# Antibody Fv variants against a HicA family toxin

The target was a HicA family addiction module toxin from Bacteria candidate phyla.

Target sequence: MTDDLGWRELINLAGVCWFVIFEGGKHTKVKAKSGKFITTIPRHHKLDRNLVKGIIKQFRLFGCDC

Starting Fv, numbered sequentially along each chain: VH: QVQLVQSGAEVKKPGSSVKVSCKASGGSIRNLIISWVRQAPGQGLEWMGWIWQAVGITNYAQKFQGRVIITADESSNTAYMELNSLKSEDTAVYYCAKYANGLGGGGSITFVRALDIWGQGTMVTVSS VL: DIVLTQTPLSLPVSLGDQASISCRSSQSLLDSYGGSDLHWYLQKPGQSPKLLIYKVSNRYSGVPDRFSGSGSGTDFTLKISRVEAEDLGVYFCSQYTESNRYTFGAGTKLELK

Modelled complex:
């Protein structure tokens, strides 16, 4: 169930996907190791269900087996 | 503090299956990445696969693909490893262990991709 | 799959000796970020493995400073500057790569002469 996920879980997933992260205050930027921008992740304990699904979809599009 | 406690020793016949449990405390199994690692008597460690239930990811070692099923049940806070079509070569201690989530405090992030907390092990003996 | 070859397989020592254990990888472990997920574990008799060193050279929490790790690419070393009785057991190296899979070396048994 993806509707219980927050910033920490999605950052861990970006690590599993071997993406690169950059801190930006209230949001974290996620890039592919090529340097291509993937998405941002708001820094909240729990995130909106549709936002989480969208972020995971973006990770999949950039080659994450998730 | 996360702790992992495994089910008791089992004796199985060739051709049967075994399902070993790994109950977490001090954290939700859903949010842990749990690996299964086995050790035949007097032998080294052999990674079998891992699961992360929260995002629905399972990753299996090629050697065990098709014979191993790794699952997790949030309601019982327990992960499971099922190994099918058992042979005498599958006699081993089976460990569960968790991925070290070595994220730094605040905005710092350090990924530590090692296994930091291990269960006590479950002996599975396959004999005819 | 990546093969990790440990040498020696058995290392007899006296207490107070320096010990050195080698781990050689069949492929470079250099990742896209300039590091390596090469780790060391100690399994004491009758116990589960315990993490000692992560990412080549970083001591895990509570690990004494007599343990040190080094290496790069395909060649990695664990050193114990002064062996103590609690250091006896089997040492394993392990790797984790961008394929998100672990492999282990066969182990090195550190034992008294």
């Amino acid at each position: 169930m993806t509707d219980d996920l927050g910033w920490r879980e999605l950052i861990n997933l970006a690590g599993v996907c071997w993406f690169v992260i950059f801190e930006g205050g209230k949001h974290t930027k996620v890039k592919a190791k090529s340097g291509k921008f993937i998405t941002t992740i708001p820094r909240h304990h729990k995130l909106d269900r549709n936002l989480v699904k969208g972020i995971i979809k973006q990770f999949r599009l950039f080659g994450c087996d998730c | 503090q996360v702790q992992l406690v495994q089910s008791g020793a089992e004796v199985k016949k060739p051709g049967s299956s075994v399902k070993v449990s790994c109950k977490a405390s001090g954290g939700s199994i859903r949010n842990l990445i749990i690996s299964w690692v086995r050790q035949a008597p007097g032998q080294g460690l052999e990674w079998m696969g891992w699961i992360w239930q929260a995002v629905g990811i399972t990753n299996y070692a090629q050697k065990f693909q098709g014979r191993v099923i790794i699952t997790a049940d949030e309601s019982s806070n327990t992960a499971y490893m099922e190994l099918n079509s058992l042979k005498s070569e599958d006699t081993a201690v089976y460990y569960c262990a968790k991925y070290a989530n070595g994220l730094g405090g605040g905005g710092s992030i350090t990924f530590v991709r090692a296994l930091d907390i291990w269960g006590q092990g479950t002996m599975v003996t396959v004999s005819s | 799959d990546i093969v990790l070859t440990q040498t020696p397989l058995s290392l007899p020592v006296s207490l107070g000796d320096q010990a050195s254990i080698s781990c050689r990888s069949s492929q470079s472990l250099l990742d896209s970020y300039g590091g390596s997920d090469l780790h060391w574990y100690l399994q004491k008799p009758g116990q589960s493995p315990k993490l000692l060193i992560y990412k080549v050279s970083n001591r895990y929490s509570g690990v004494p400073d007599r343990f040190s790790g080094s290496g790069s690419g395909t060649d990695f070393t664990l050193k114990i500057s002064r062996v103590e009785a609690e250091d006896l057991g089997v040492y394993f190296c392990s790797q984790y790569t961008e394929s998100n899979r672990y492999t282990f070396g066969a182990g090195t048994k550190l034992e008294l002469k």

All structures and outcomes here rest on computed predictions rather than measurements.

## CDR-H3 and CDR-L3 around the target's Trp18

The variant combining H:Arg113Tyr and L:Tyr96Phe was, by prediction, probably a worse binder than the starting sequence. (H: and L: mark the antibody's heavy and light chains; unprefixed residues are the target's.) H:Arg113 had hydrogen-bonded to the Gly15 backbone, and both original residues had rested against Trp18. The variant could not be placed reliably on the target, and neither mutation could be singled out.

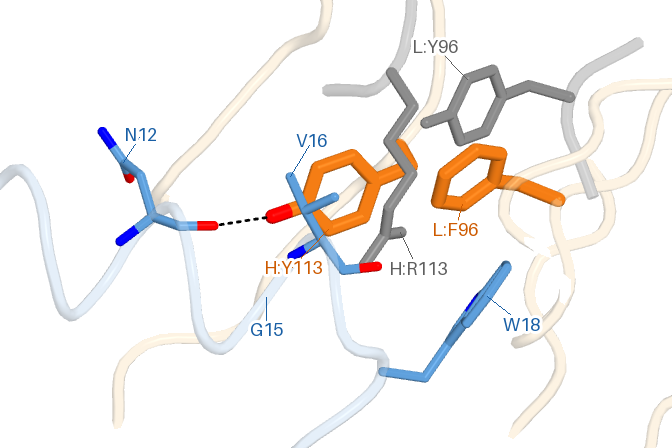
H:Arg113Tyr and L:Tyr96Phe near Asn12, Gly15, Val16 and Trp18, with old side chains gray, new ones orange and target residues blue. In every panel, a dashed line is a polar contact in that particular model; the text goes by what most predictions agree on, which may be fewer bonds.

The H:Arg113Gly mutant was classed as lowering predicted affinity. Glycine has no side chain to reach Gly15 or cover Trp18, and the modelled complex was again uncertain. The starting interface seemed to need some bulk here.

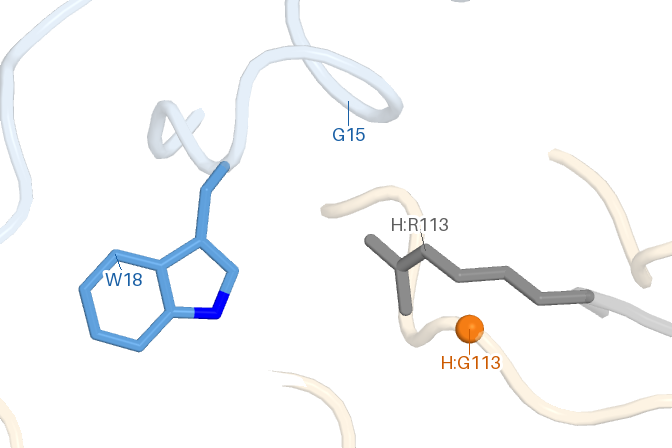
H:Arg113Gly with the target's Gly15 and Trp18.

With L:Asn100Ala, predicted binding suffered. This CDR-L3 asparagine had hydrogen-bonded to Trp18 and the Val16 backbone, which a methyl group cannot do. No dependable structure emerged, suggesting that those bonds helped locate the starting Fv. The parent sequence remained unchanged.

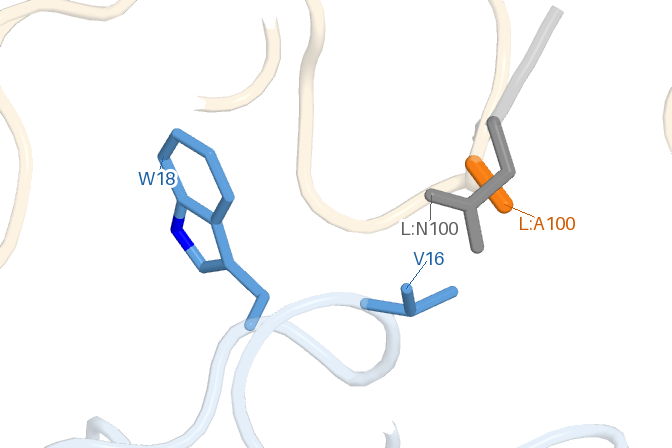
L:Asn100Ala with the target's Val16 and Trp18.

## CDR-H2, the Glu9–Val16 helix and Cys66

For the H:Trp52Phe variant, the interface was predicted to bind far better. Tryptophan had lain across Glu9, Asn12, Leu13 and Val16; phenylalanine kept all but Val16. H:Ile33 now met Asn12 and Val16, while H:Arg30 moved its hydrogen bond from the backbone of Met1 to that of Asp3. The smaller ring may have let the helix settle against neighboring side chains. This became the parent sequence.

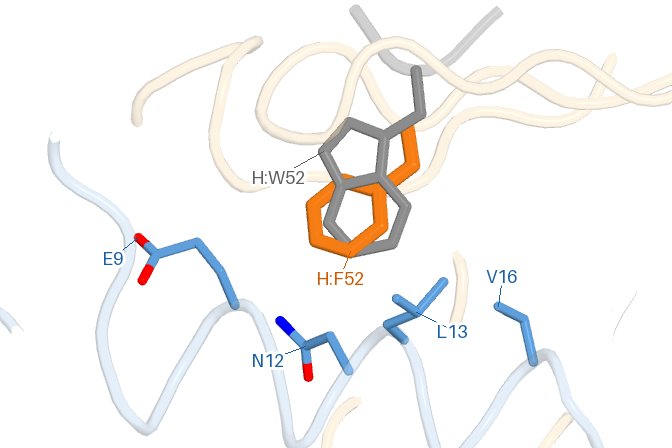
H:Trp52Phe with the target's Glu9, Asn12, Leu13 and Val16.

Together, H:Ile57Gly and L:Thr97Ser were predicted to compromise affinity. Glycine gave up the isoleucine's contact with Cys66, while serine formed a backbone hydrogen bond with Trp18, which threonine had only grazed. Uncovering Cys66 was a plausible but unisolated cost, and the pair was dropped.

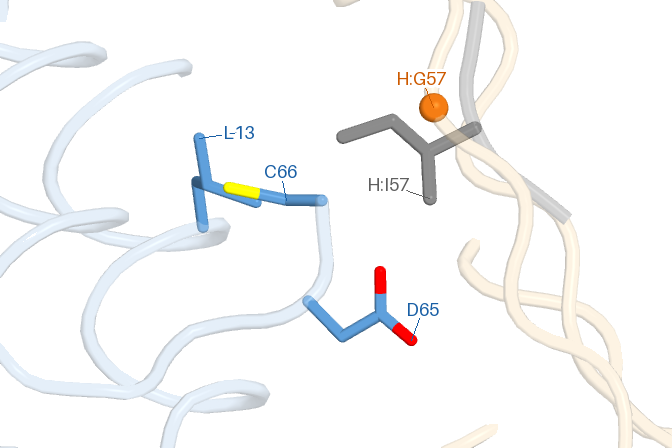
H:Ile57Gly with the target's Leu13, Asp65 and Cys66.

## CDR-H3 and the light-chain loops

H:Arg113Leu yielded a binder expected to grip the target about as firmly as the parent sequence. Arginine had bonded to the Gly15 and Phe19 backbones and lain against Gly15 and Trp18. Leucine leaned on Val16 instead, and L:Asp31 gained a salt bridge with Lys33. The arginine's bonds were thus replaceable in this background, perhaps because other contacts compensated. The mutation was not kept.

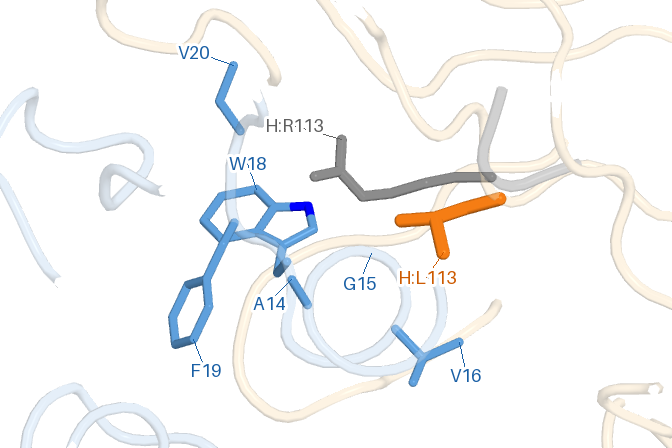
H:Arg113Leu with target residues Ala14 to Val16 and Trp18 to Val20.

The variant with H:Arg113Lys and L:Leu29Phe was probably a worse binder, according to the model. Lysine retained the Gly15 bond and Trp18 contact but missed Phe19, and the new phenylalanine reached Trp18, which leucine had not. Meanwhile, H:Ile33 lost Asn12 and Val16, and H:Tyr99 lost Val16. Added bulk at Trp18 may have shifted the heavy chain off the helix, although either mutation could have been responsible. Neither was retained.

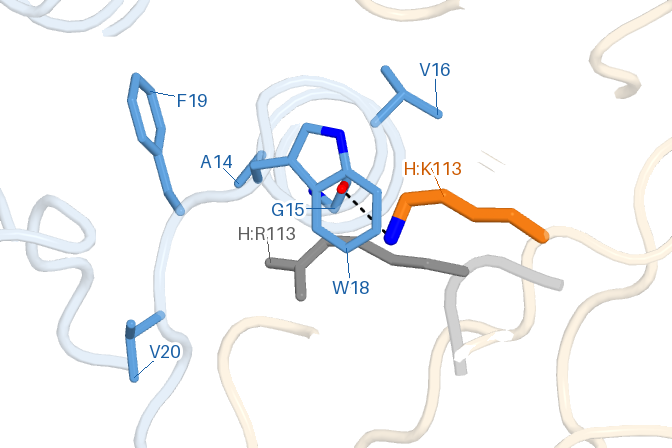
H:Arg113Lys with target residues Ala14 to Val16 and Trp18 to Val20.

The H:Tyr99Val mutant was classed as roughly neutral for predicted affinity. Tyrosine had covered Gly15 and Val16, whereas the shorter valine only brushed Val16, and H:Arg30 lost its bond to Asp3. These contacts apparently contributed little, and the parent sequence stood.

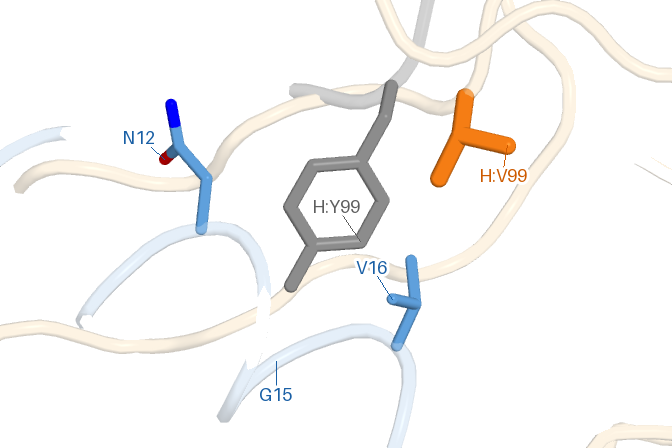
H:Tyr99Val with the target's Asn12, Gly15 and Val16.

With H:Asn101Asp and L:Ser32Pro, predicted binding improved. Asparagine had skimmed Asn12; aspartate also approached Arg8, a complementary charge, though only lightly. Proline traded the serine's hydrogen bonds to Lys33 and Ser34 for packing against Lys33, and L:Arg101 gained a bond to the Val16 backbone. Charge matching or a stiffer CDR-L1 might have helped, but the contacts did not settle it. Both mutations entered the parent sequence.

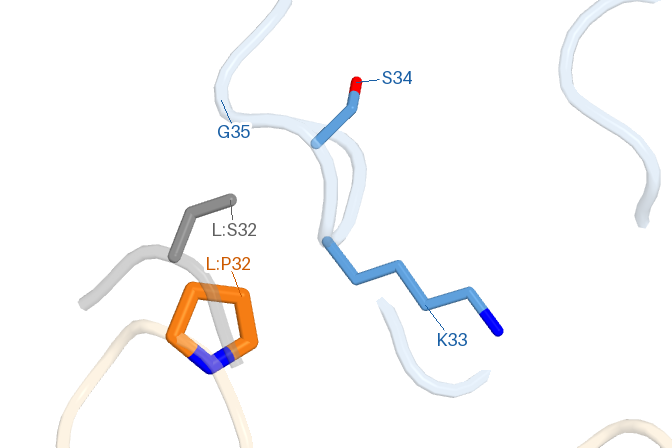
L:Ser32Pro with the target's Lys33, Ser34 and Gly35.

For the variant carrying H:Asn59Val and L:Tyr96His, the interface was predicted to bind far worse. Valine lost only a marginal contact with Asp65. L:Tyr96, however, had bonded to the Val16 backbone and packed against Val16 and Trp18, and the shorter histidine kept only the Trp18 packing. L:Arg101 also let go of Val16. That made the histidine the likelier cause, and the variant was discarded.

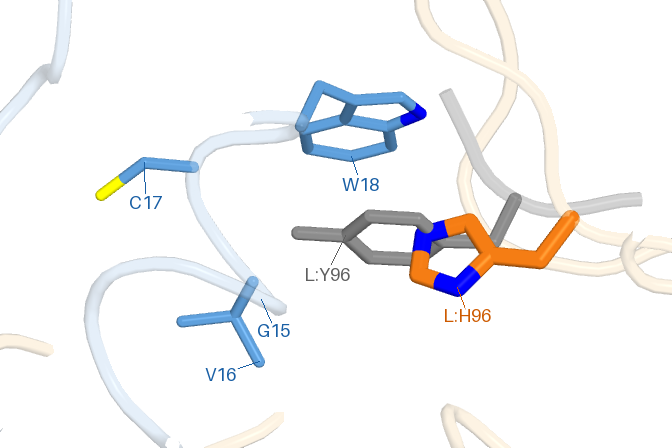
L:Tyr96His with the target's Gly15, Val16, Cys17 and Trp18.

The H:Phe111Ile mutation boosted predicted affinity. Phenylalanine had spanned Ile11, Ala14, Gly15 and Ile21, while isoleucine touched just Gly15 and Ile21. Elsewhere, H:Ile33 regained Val16, H:Ala54 met Leu5 and H:Asp101 settled against Arg8. As at H:52, a smaller hydrophobic side chain seemed to allow a closer overall fit. It was carried forward.

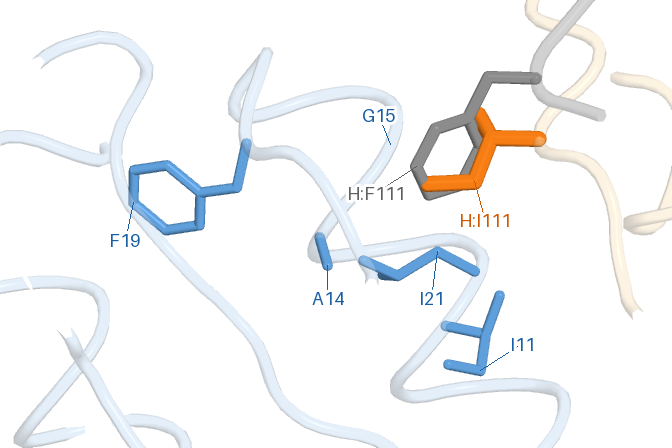
H:Phe111Ile with the target's Ile11, Ala14, Gly15, Phe19 and Ile21.

H:Ser108Pro with L:Asp31Tyr gave a binder expected to hold on about as firmly as the parent sequence. Proline lost the serine's faint contacts with Glu23 and Arg43. Tyrosine exchanged the aspartate's salt bridge to Lys33 for packing against both Lys33 and Trp18. Gains and losses may have cancelled, and neither mutation was adopted.

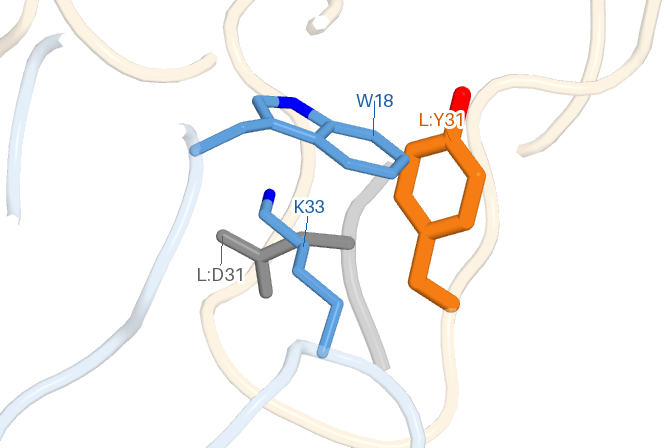
L:Asp31Tyr with the target's Trp18 and Lys33.

## CDR-H1 and CDR-H2 around the target's Leu13

H:Ile57Ser was, in the prediction, probably a neutral change. Serine still touched Cys66, and H:Asp101 gained a salt bridge with Arg8. Unlike the earlier glycine, it preserved the contact, suggesting that a small side chain was enough at this edge. The parent sequence kept isoleucine.

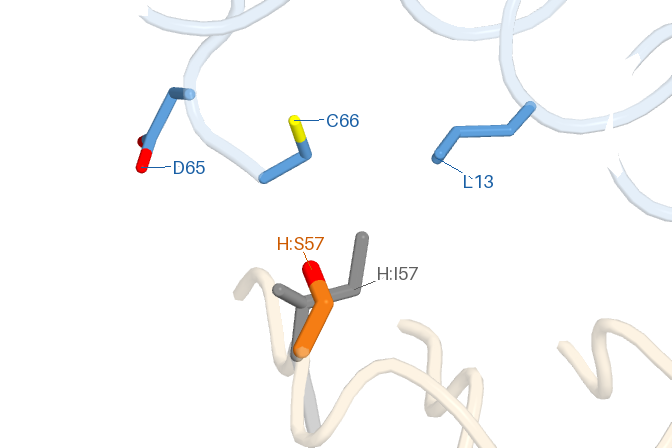
H:Ile57Ser with the target's Leu13, Asp65 and Cys66.

The double mutant H:Ile33Asn, H:Val55Trp was classed as sharply reducing predicted affinity. Asparagine all but lost the isoleucine's hold on Asn12 and Val16. Tryptophan spread beyond the valine's partner, Leu13, to Leu5, Glu9, Leu10, Val52 and Ile56, while H:Phe52 lost Glu9 and H:Ala54 lost Leu5. A polar group beside Val16, an oversized ring, or both could explain the result. The pair was rejected.

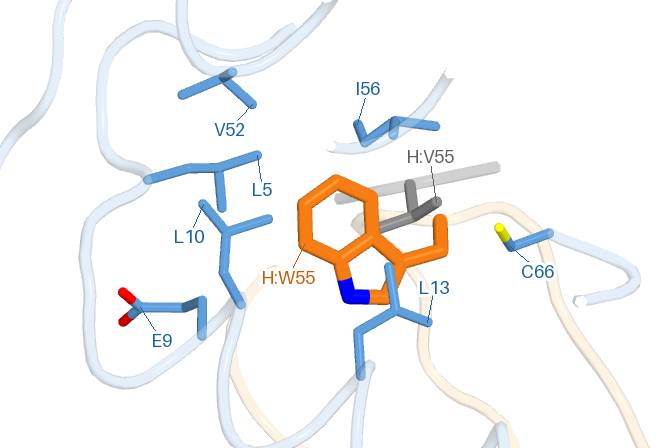
H:Val55Trp with the target's Leu5, Glu9, Leu10, Leu13, Val52, Ile56 and Cys66.

With H:Ile33Phe, predicted binding suffered greatly. The ring kept Asn12 and Val16 and added Leu13, but H:Val55 lost Leu13 and H:Tyr99 lost Asn12. Phenylalanine appeared to crowd out its neighbors, so hydrophobicity alone was not sufficient here. Isoleucine stayed.

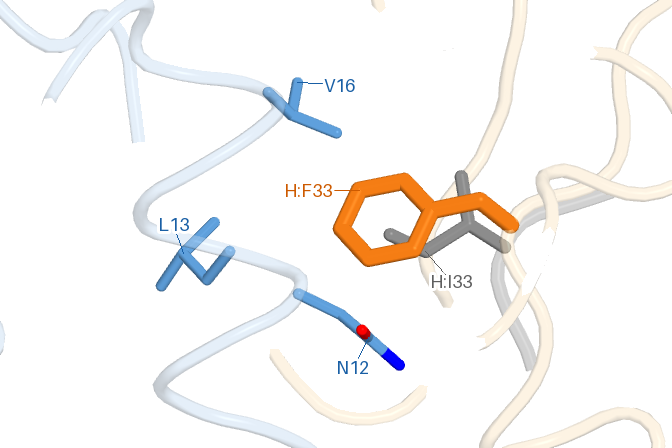
H:Ile33Phe with the target's Asn12, Leu13 and Val16.

## The light chain, Trp18 and the target's C-terminus

For the variant with L:Tyr33His and L:Glu98Tyr, the interface was predicted to bind better. Histidine kept Val20, gave up Phe22, and both packed against Lys33 and bonded to its backbone. Glutamate had touched only Trp18; the new tyrosine also covered Cys17 and Cys64 and hydrogen-bonded to the Gly63 and Asp65 backbones. A ring tipped with a hydroxyl plausibly suited this mix of nonpolar surface and exposed backbone, but the credit could not be divided. Both joined the parent sequence.

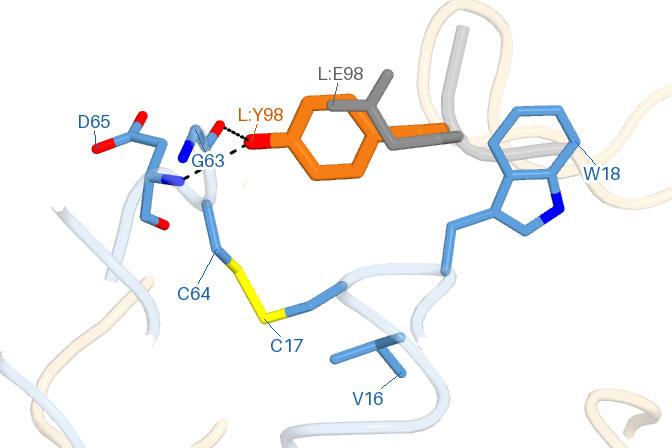
L:Glu98Tyr with target residues Val16 to Trp18 and Gly63 to Asp65.

The H:Ile57Pro and L:Tyr96Gly mutations were predicted to compromise affinity severely. Proline maintained the Cys66 contact, but glycine lost Val16 and scarcely reached Trp18. The bond from H:Arg113 to Phe19 and the L:Asp31 salt bridge also disappeared. The missing tyrosine was the more likely cause, though proline could have strained CDR-H2. The variant was set aside.

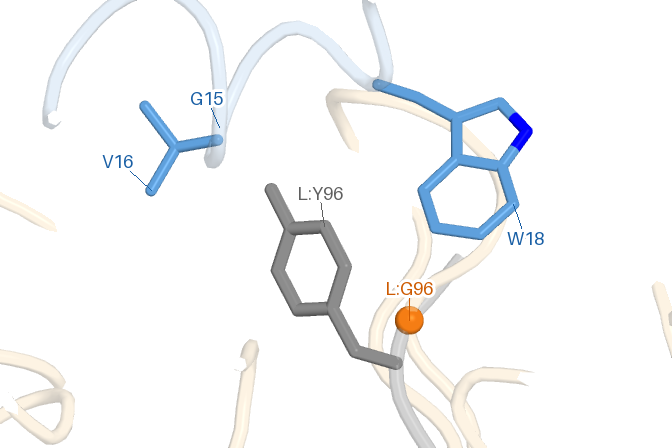
L:Tyr96Gly with the target's Gly15, Val16 and Trp18.

H:Gly107Gln with L:Tyr96Lys yielded a binder expected to grip far less firmly than the parent sequence. Glutamine lost the glycine's slight contacts with Glu23 and Arg43. Lysine reproduced the tyrosine's bond and packing at Val16 but left Trp18, and L:Asp31 and L:His33 lost their polar links to Lys33. Histidine at L:96 had failed in the opposite way, suggesting that this position needed to engage Val16 and Trp18 together. Neither mutation was kept.

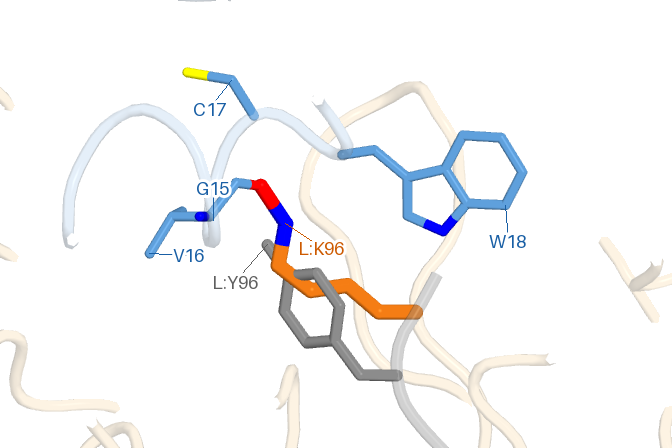
L:Tyr96Lys with the target's Gly15, Val16, Cys17 and Trp18.

## The resulting complex

The best design carried H:Trp52Phe, H:Asn101Asp, H:Phe111Ile, L:Ser32Pro, L:Tyr33His and L:Glu98Tyr. It was predicted to bind far better than the starting Fv, with a confidently modelled interface.

Final sequence: VH: QVQLVQSGAEVKKPGSSVKVSCKASGGSIRNLIISWVRQAPGQGLEWMGWIFQAVGITNYAQKFQGRVIITADESSNTAYMELNSLKSEDTAVYYCAKYADGLGGGGSITIVRALDIWGQGTMVTVSS VL: DIVLTQTPLSLPVSLGDQASISCRSSQSLLDPHGGSDLHWYLQKPGQSPKLLIYKVSNRYSGVPDRFSGSGSGTDFTLKISRVEAEDLGVYFCSQYTYSNRYTFGAGTKLELK

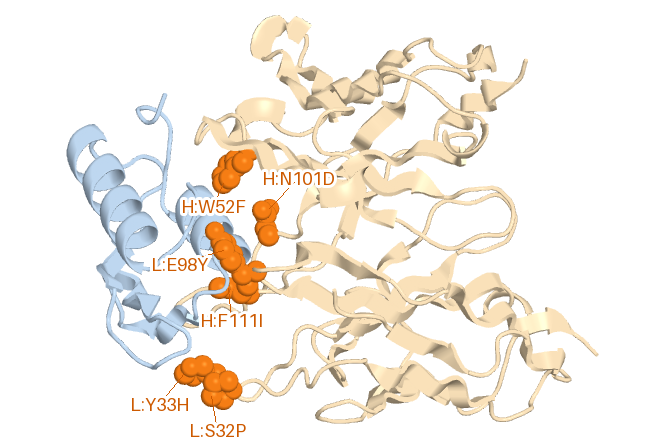
The final complex, with the target pale blue, the binder pale orange and side chains that differ from the start as orange spheres.

## What the target wants from a binder

Along the helix from Glu9 to Val16, the predictions favored moderately sized hydrophobic side chains: phenylalanine over tryptophan at H:52, and isoleucine over phenylalanine at H:33. Isoleucine was likewise preferred at H:111, against Gly15 and Ile21. Larger rings at these positions should be avoided, since they touched more of the target yet fared worse.

Around Gly15, Val16 and Trp18, the predictions favored packing combined with hydrogen bonds to the target's backbone. Tyrosine at L:96 supplied both, and every variant replacing it fared worse, although each carried a second mutation. H:113 accepted arginine or leucine, while glycine there and alanine at L:100 each unsettled the starting complex.

At the edges, the favored design placed aspartate at H:101 against Arg8, proline at L:32 and histidine at L:33 beside Lys33, and tyrosine at L:98 toward the C-terminus. All arrived in pairs, so their individual worth remained uncertain. H:57 and H:99 tolerated smaller side chains. Overall, the predictions favored snug helix packing and an intact hold on both Val16 and Trp18 over added bulk.